# Designing a minibinder for Gp1.3, swap by swap

Our target is the protein Gp1.3, or possibly one domain of it. The site we are looking at is mostly helical and brings together a stretch near the start of the chain and another at its end.

Here is the target: MKINAENFECLRESKLKRKVYEDLVKEATFVRVSPKSTVCVVTDHNSFEVIGTSSVYKVENFNDEIGRDTALSQALDSFIKFLAYSGELSDVLENI

And here is our starting minibinder, 64 residues long: MTEFEFLYNTNPDIRRRIDAIAEAIRSGEDANRLIAPLLDFPTDSEFQDGLVEFYQRVAREARQ

The binder's third and fourth helices face target residues E13 to K17 and D77 to I96. Every structure and outcome here is computed from models of the interface, and none is measured. We compare each variant with the baseline, the best design up to that point, and every swap is in the binder.

## D40L and E53K

For the binder carrying D40L and E53K, predicted association is strongly disfavored relative to the baseline. Binder D40 forms a salt bridge with target K81, while binder E53 only grazes target K15. Leucine cannot keep that bridge, and the new lysine may be repelled by the target's. But the variant has no reliable bound structure, and we cannot divide the blame.

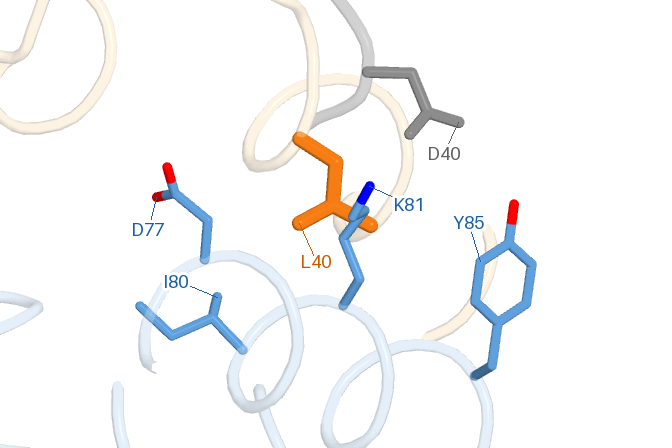
D40L is overlaid on the earlier design's pose near target D77, I80, K81 and Y85, with the old side chain gray, the new one orange and target residues blue. Each close-up shows one of several predicted models, with close polar atoms joined by dashes; the text counts only contacts that most of the models share.

## R33A

In terms of predicted binding, R33A is neither a gain nor a loss. The arginine only brushes target A84 and Y85, and alanine still brushes A84. The long, charged side chain apparently contributes little, and we keep the baseline.

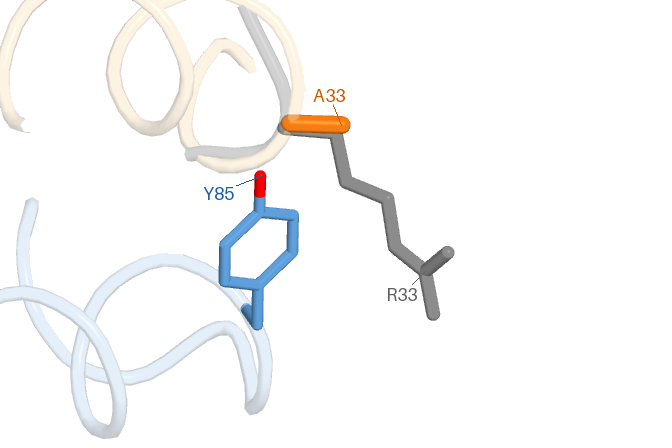
R33A is shown beside target Y85.

## Y55H

Benchmarked against the baseline, Y55H ranks higher for predicted binding. Both rings lie against target S90, L93 and E94, but tyrosine hydrogen bonds to E94 and histidine to S90. Elsewhere, binder Q48 gains a hydrogen bond to target D77, so the smaller ring may let helix 4 settle more favorably. We carry Y55H forward.

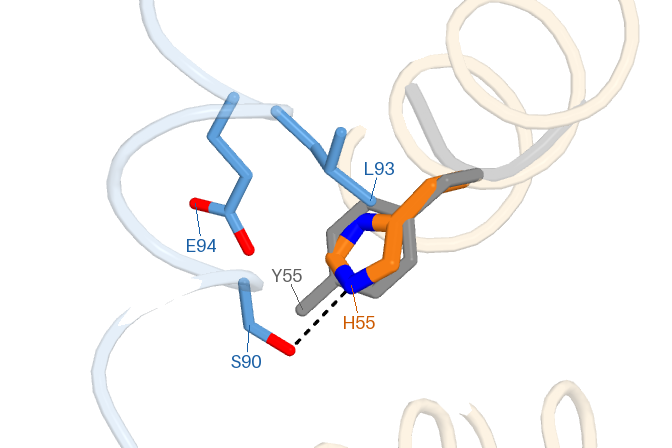
Y55H is shown with target S90, L93 and E94.

## L39Y

The L39Y variant is expected to lose much of its affinity. This leucine, in helix 3, rests against target I80 and K81. With tyrosine we get no dependable placement of the binder, so we can only suspect that its hydroxyl is unwelcome among nonpolar atoms.

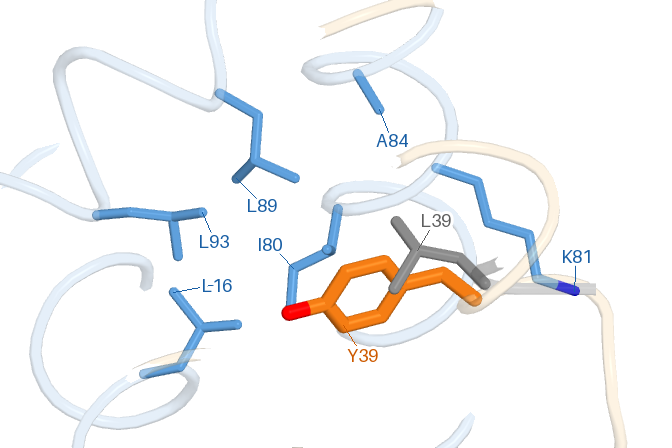
L39Y is shown among target L16, I80, K81, A84, L89 and L93.

## R63F

With R63F, modelled association is strongly disfavored. The arginine, near the binder's end, only just reaches target E94, and phenylalanine makes no lasting contact. Losing a positive charge near that glutamate may matter, but the contacts do not explain so large a drop.

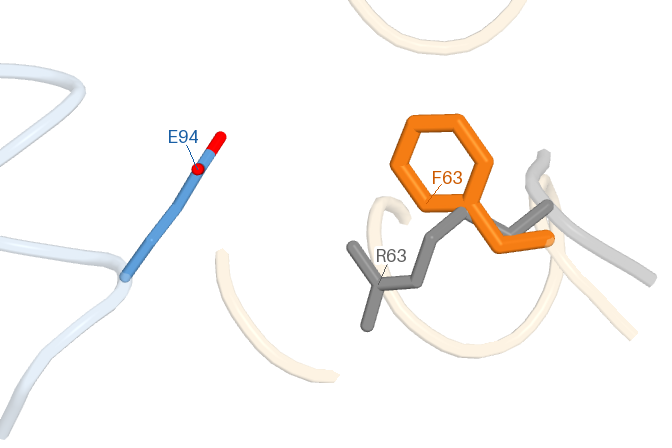
R63F is shown with target E94.

## N32D and H55Y

For predicted binding, N32D with H55Y is a step backward. Binder N32 hydrogen bonds to the target backbone at G87, L89 and S90; aspartate bonds at E88, L89 and S90, and to the S90 side chain. The restored tyrosine trades histidine's bond to target S90 for one to E94. Undoing Y55H plausibly costs something, but we cannot judge N32D separately.

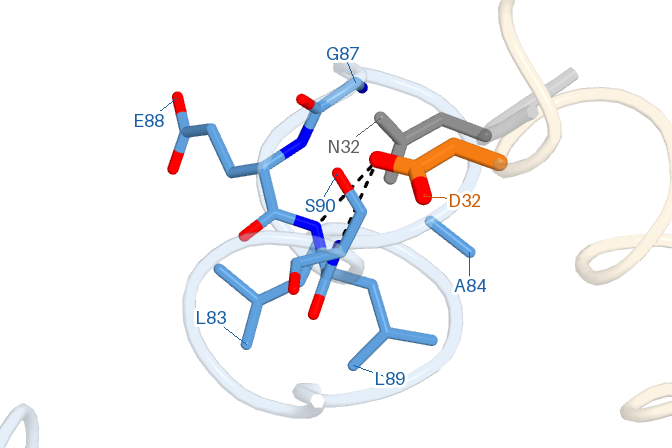
N32D is shown with target L83, A84 and G87 through S90.

## A59E

Set against the baseline, A59E ranks lower for computed binding. The alanine sits against target E94. Glutamate does too, but brings two negative charges together, and binder H55 loses its own packing against that target residue. Repulsion is the likely cause.

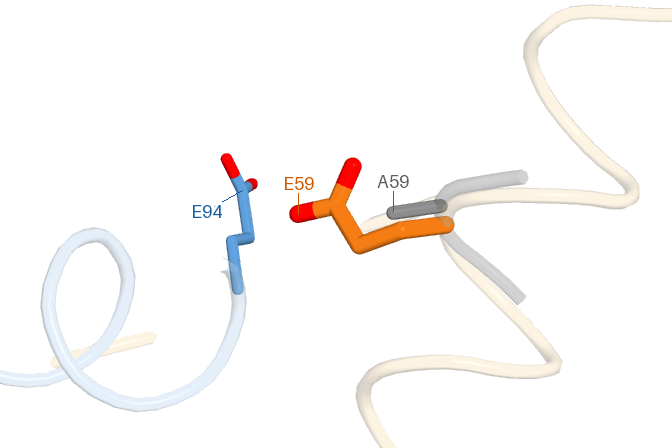
A59E is shown beside target E94.

## A36T

The A36T variant is predicted to lose affinity heavily. Alanine fits snugly against target A84 and Y85, whereas threonine hardly reaches them, and binder Q48 loses its bond to target D77. A larger residue making less contact suggests that its branched side chain nudges the helices apart.

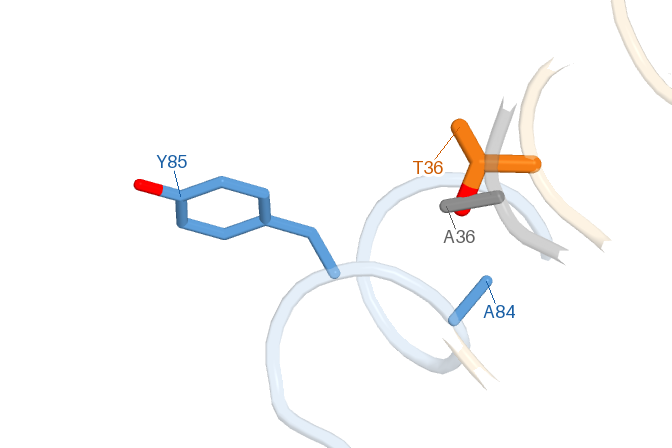
A36T is shown with target A84 and Y85.

## Q56W

For the binder carrying Q56W, computed association is far less favorable. Glutamine hydrogen bonds to the backbone of L93 and I96 at the target's tail. The tryptophan variant finds no convincing bound arrangement, perhaps because a bulky ring cannot reproduce the bonds of a flexible amide.

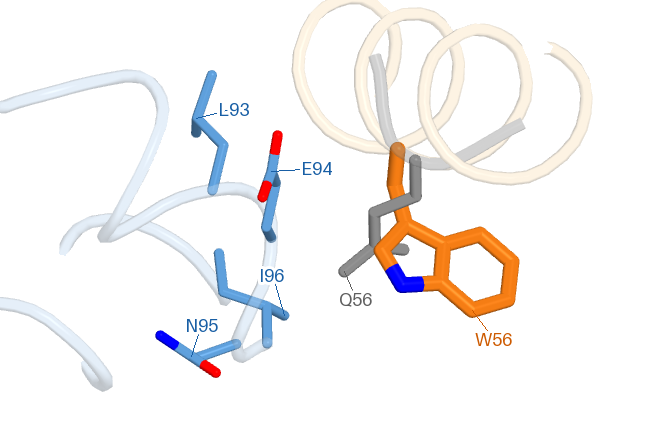
Q56W is shown with target L93, E94, N95 and I96.

## L39K

In terms of modelled binding, L39K is a large step backward. Where leucine meets target I80 and K81, we now have a positive charge, and the binder's position becomes uncertain. Burying that charge beside a target lysine is probably costly.

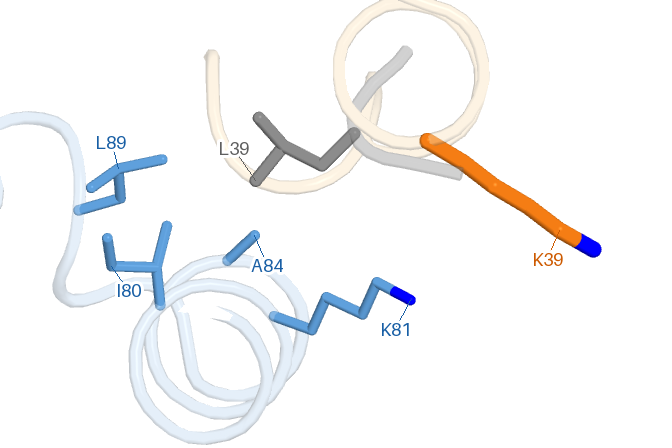
L39K is shown among target I80, K81, A84 and L89.

## A31L and V52I

Compared with the baseline, A31L with V52I ranks far lower for predicted binding. Binder A31 skims target S90, and binder V52 nestles against target L16 and I96. Both swaps add bulk, so crowding is possible, but with two changes and no trustworthy complex we cannot say where.

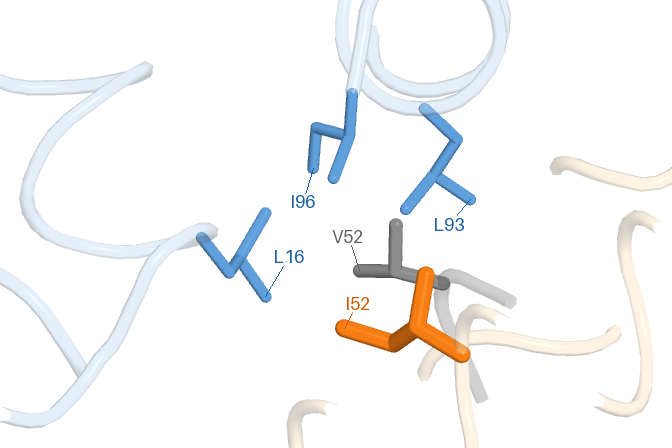
V52I is shown with target L16, L93 and I96.

## D49Q

We expect a large loss of affinity from D49Q. Aspartate lies against target S14 and K15 and hydrogen bonds to the K15 backbone. Glutamine keeps only the packing with K15. Binder S45 also loses its contact with target S14, and binder E53 loses the salt bridge it makes to target K15 in this baseline. The extra methylene may carry the polar group past its partner.

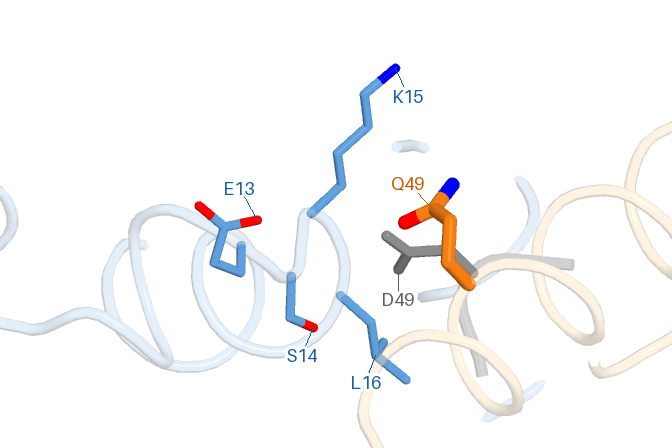
D49Q is shown with target E13, S14, K15 and L16.

## L39Q

With L39Q, predicted association is strongly disfavored. The model cannot place this variant with any certainty. Glutamine is uncharged, so the problem at this position seems broader than charge: leucine's spot against target I80 and K81 appears to reject polar groups.

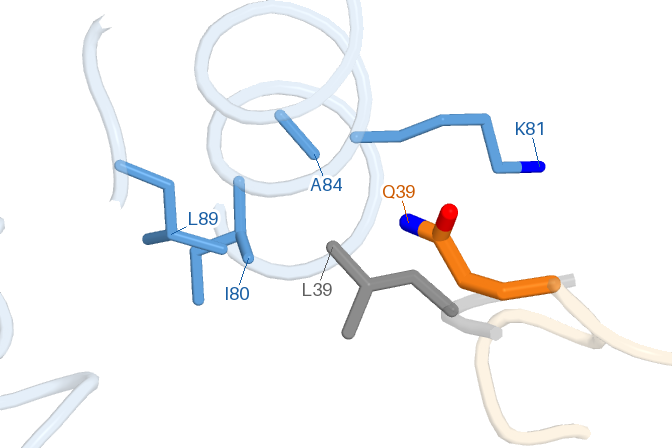
L39Q is shown among target I80, K81, A84 and L89.

## L39F

For computed binding, L39F is about level with the baseline. Phenylalanine keeps leucine's contacts with target I80 and K81 and also reaches L16 and L89. An aromatic ring evidently fits, which points to the hydroxyl as tyrosine's problem. Still, the added contacts bring no clear gain, and leucine stays.

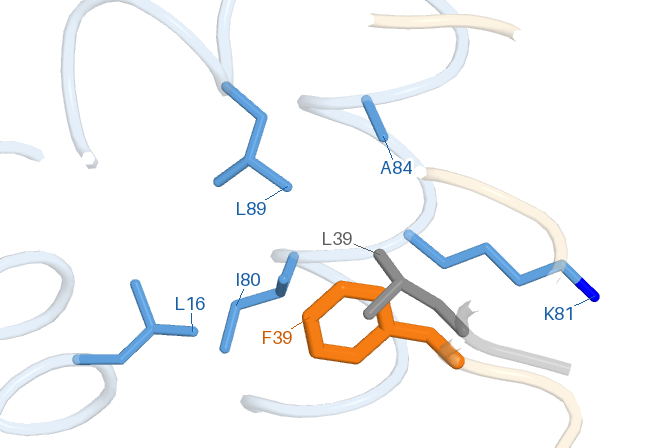
L39F is shown among target L16, I80, K81, A84 and L89.

## D49N

Benchmarked against the baseline, D49N ranks far higher for predicted binding. Asparagine keeps the hydrogen bond to the backbone of target K15 and adds one to that of E13, while binder Q48 gains a bond to target S14.

Why would such a small change matter? Asparagine has aspartate's length, but its amide can donate hydrogen bonds as well as accept them. Glutamine offers the same amide on a longer arm, so both reach and chemistry seem to count. D49N joins the baseline.

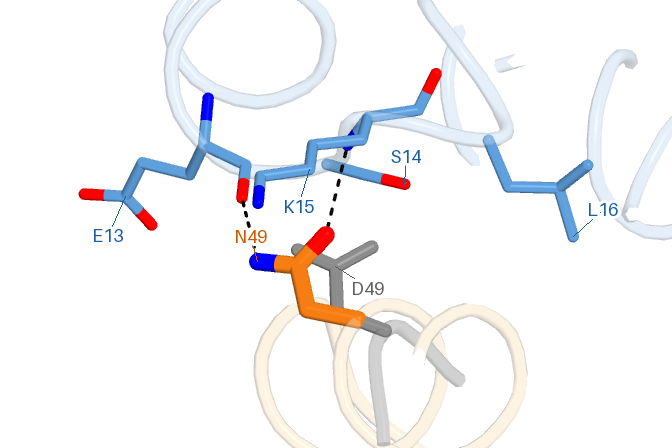
D49N is shown with target E13, S14, K15 and L16.

## I35V and A59L

The variant with I35V and A59L is predicted to lose a great deal of affinity. Binder I35 lightly touches target L89, S90 and L93, and binder A59 sits against target E94. Valine may leave a gap, or leucine may crowd the glutamate, but no reliable complex emerges to tell us.

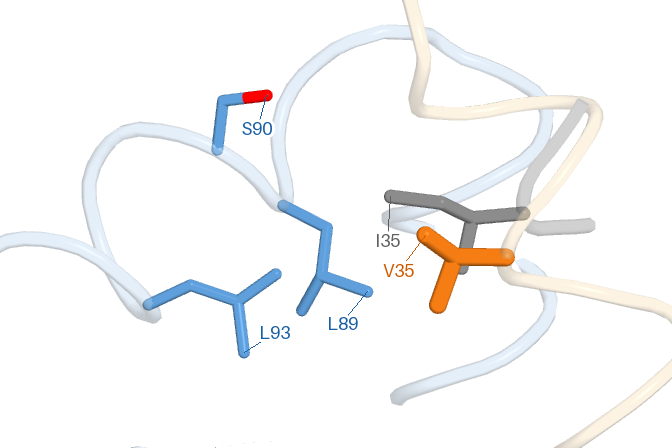
I35V is shown with target L89, S90 and L93.

## R33L and P37D

For the binder carrying R33L and P37D, predicted association is favored over the baseline. Where arginine grazes target A84, leucine settles against target Y85. Proline's faint touch on Y85 gives way to an aspartate with no stable target contact. Binder A36 and L39 also lose their packing with target A84 and I80, respectively.

The new hydrophobic contact may help, and so may removing a proline from helix 3, but neither swap is tested alone. We keep both.

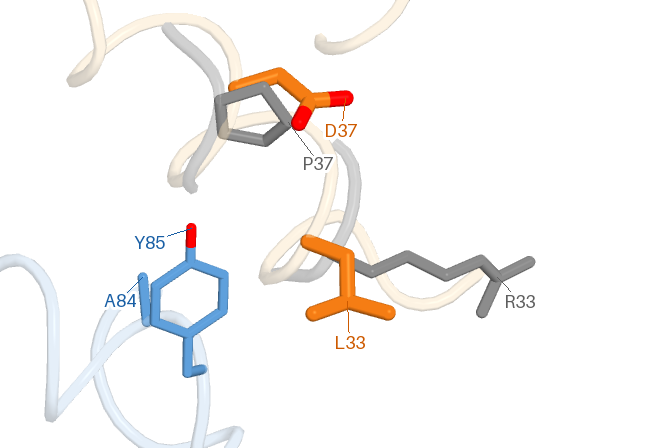
R33L and P37D are shown with target A84 and Y85.

## R33L, P37D, D49N and Y55H together

Our best design combines these four swaps and ranks far above the start for predicted binding, with a confidently modelled interface.

Here is its sequence: MTEFEFLYNTNPDIRRRIDAIAEAIRSGEDANLLIADLLDFPTDSEFQNGLVEFHQRVAREARQ

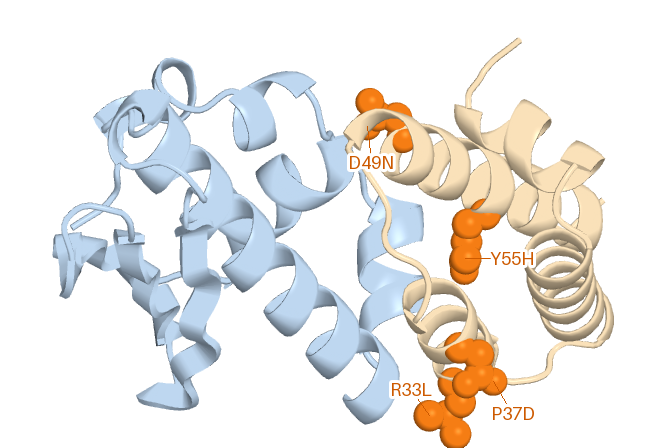
The whole final complex shows the target in pale blue and the binder in pale orange, with R33L, P37D, D49N and Y55H as orange spheres.

So what does this target want from a binder? The predictions favor amides that hydrogen bond to its backbone: binder N32 at target G87, L89 and S90, binder N49 at target E13 and K15, and binder Q56 at target L93 and I96. Around them, binder H55 bonds to target S90, and binder Q48 links target S14 and D77. The binder's acidic D40 and E53 pair with target K81 and K15.

For packing, the predictions favor leucine or phenylalanine at binder position 39, a small alanine at 36 with leucine at 33 against target Y85, and valine at 52 against target I96. They argue against polar groups at binder position 39, threonine at 36, extra length at 49, bulky aromatics at 56 or 63, and a negative charge at 59 beside target E94.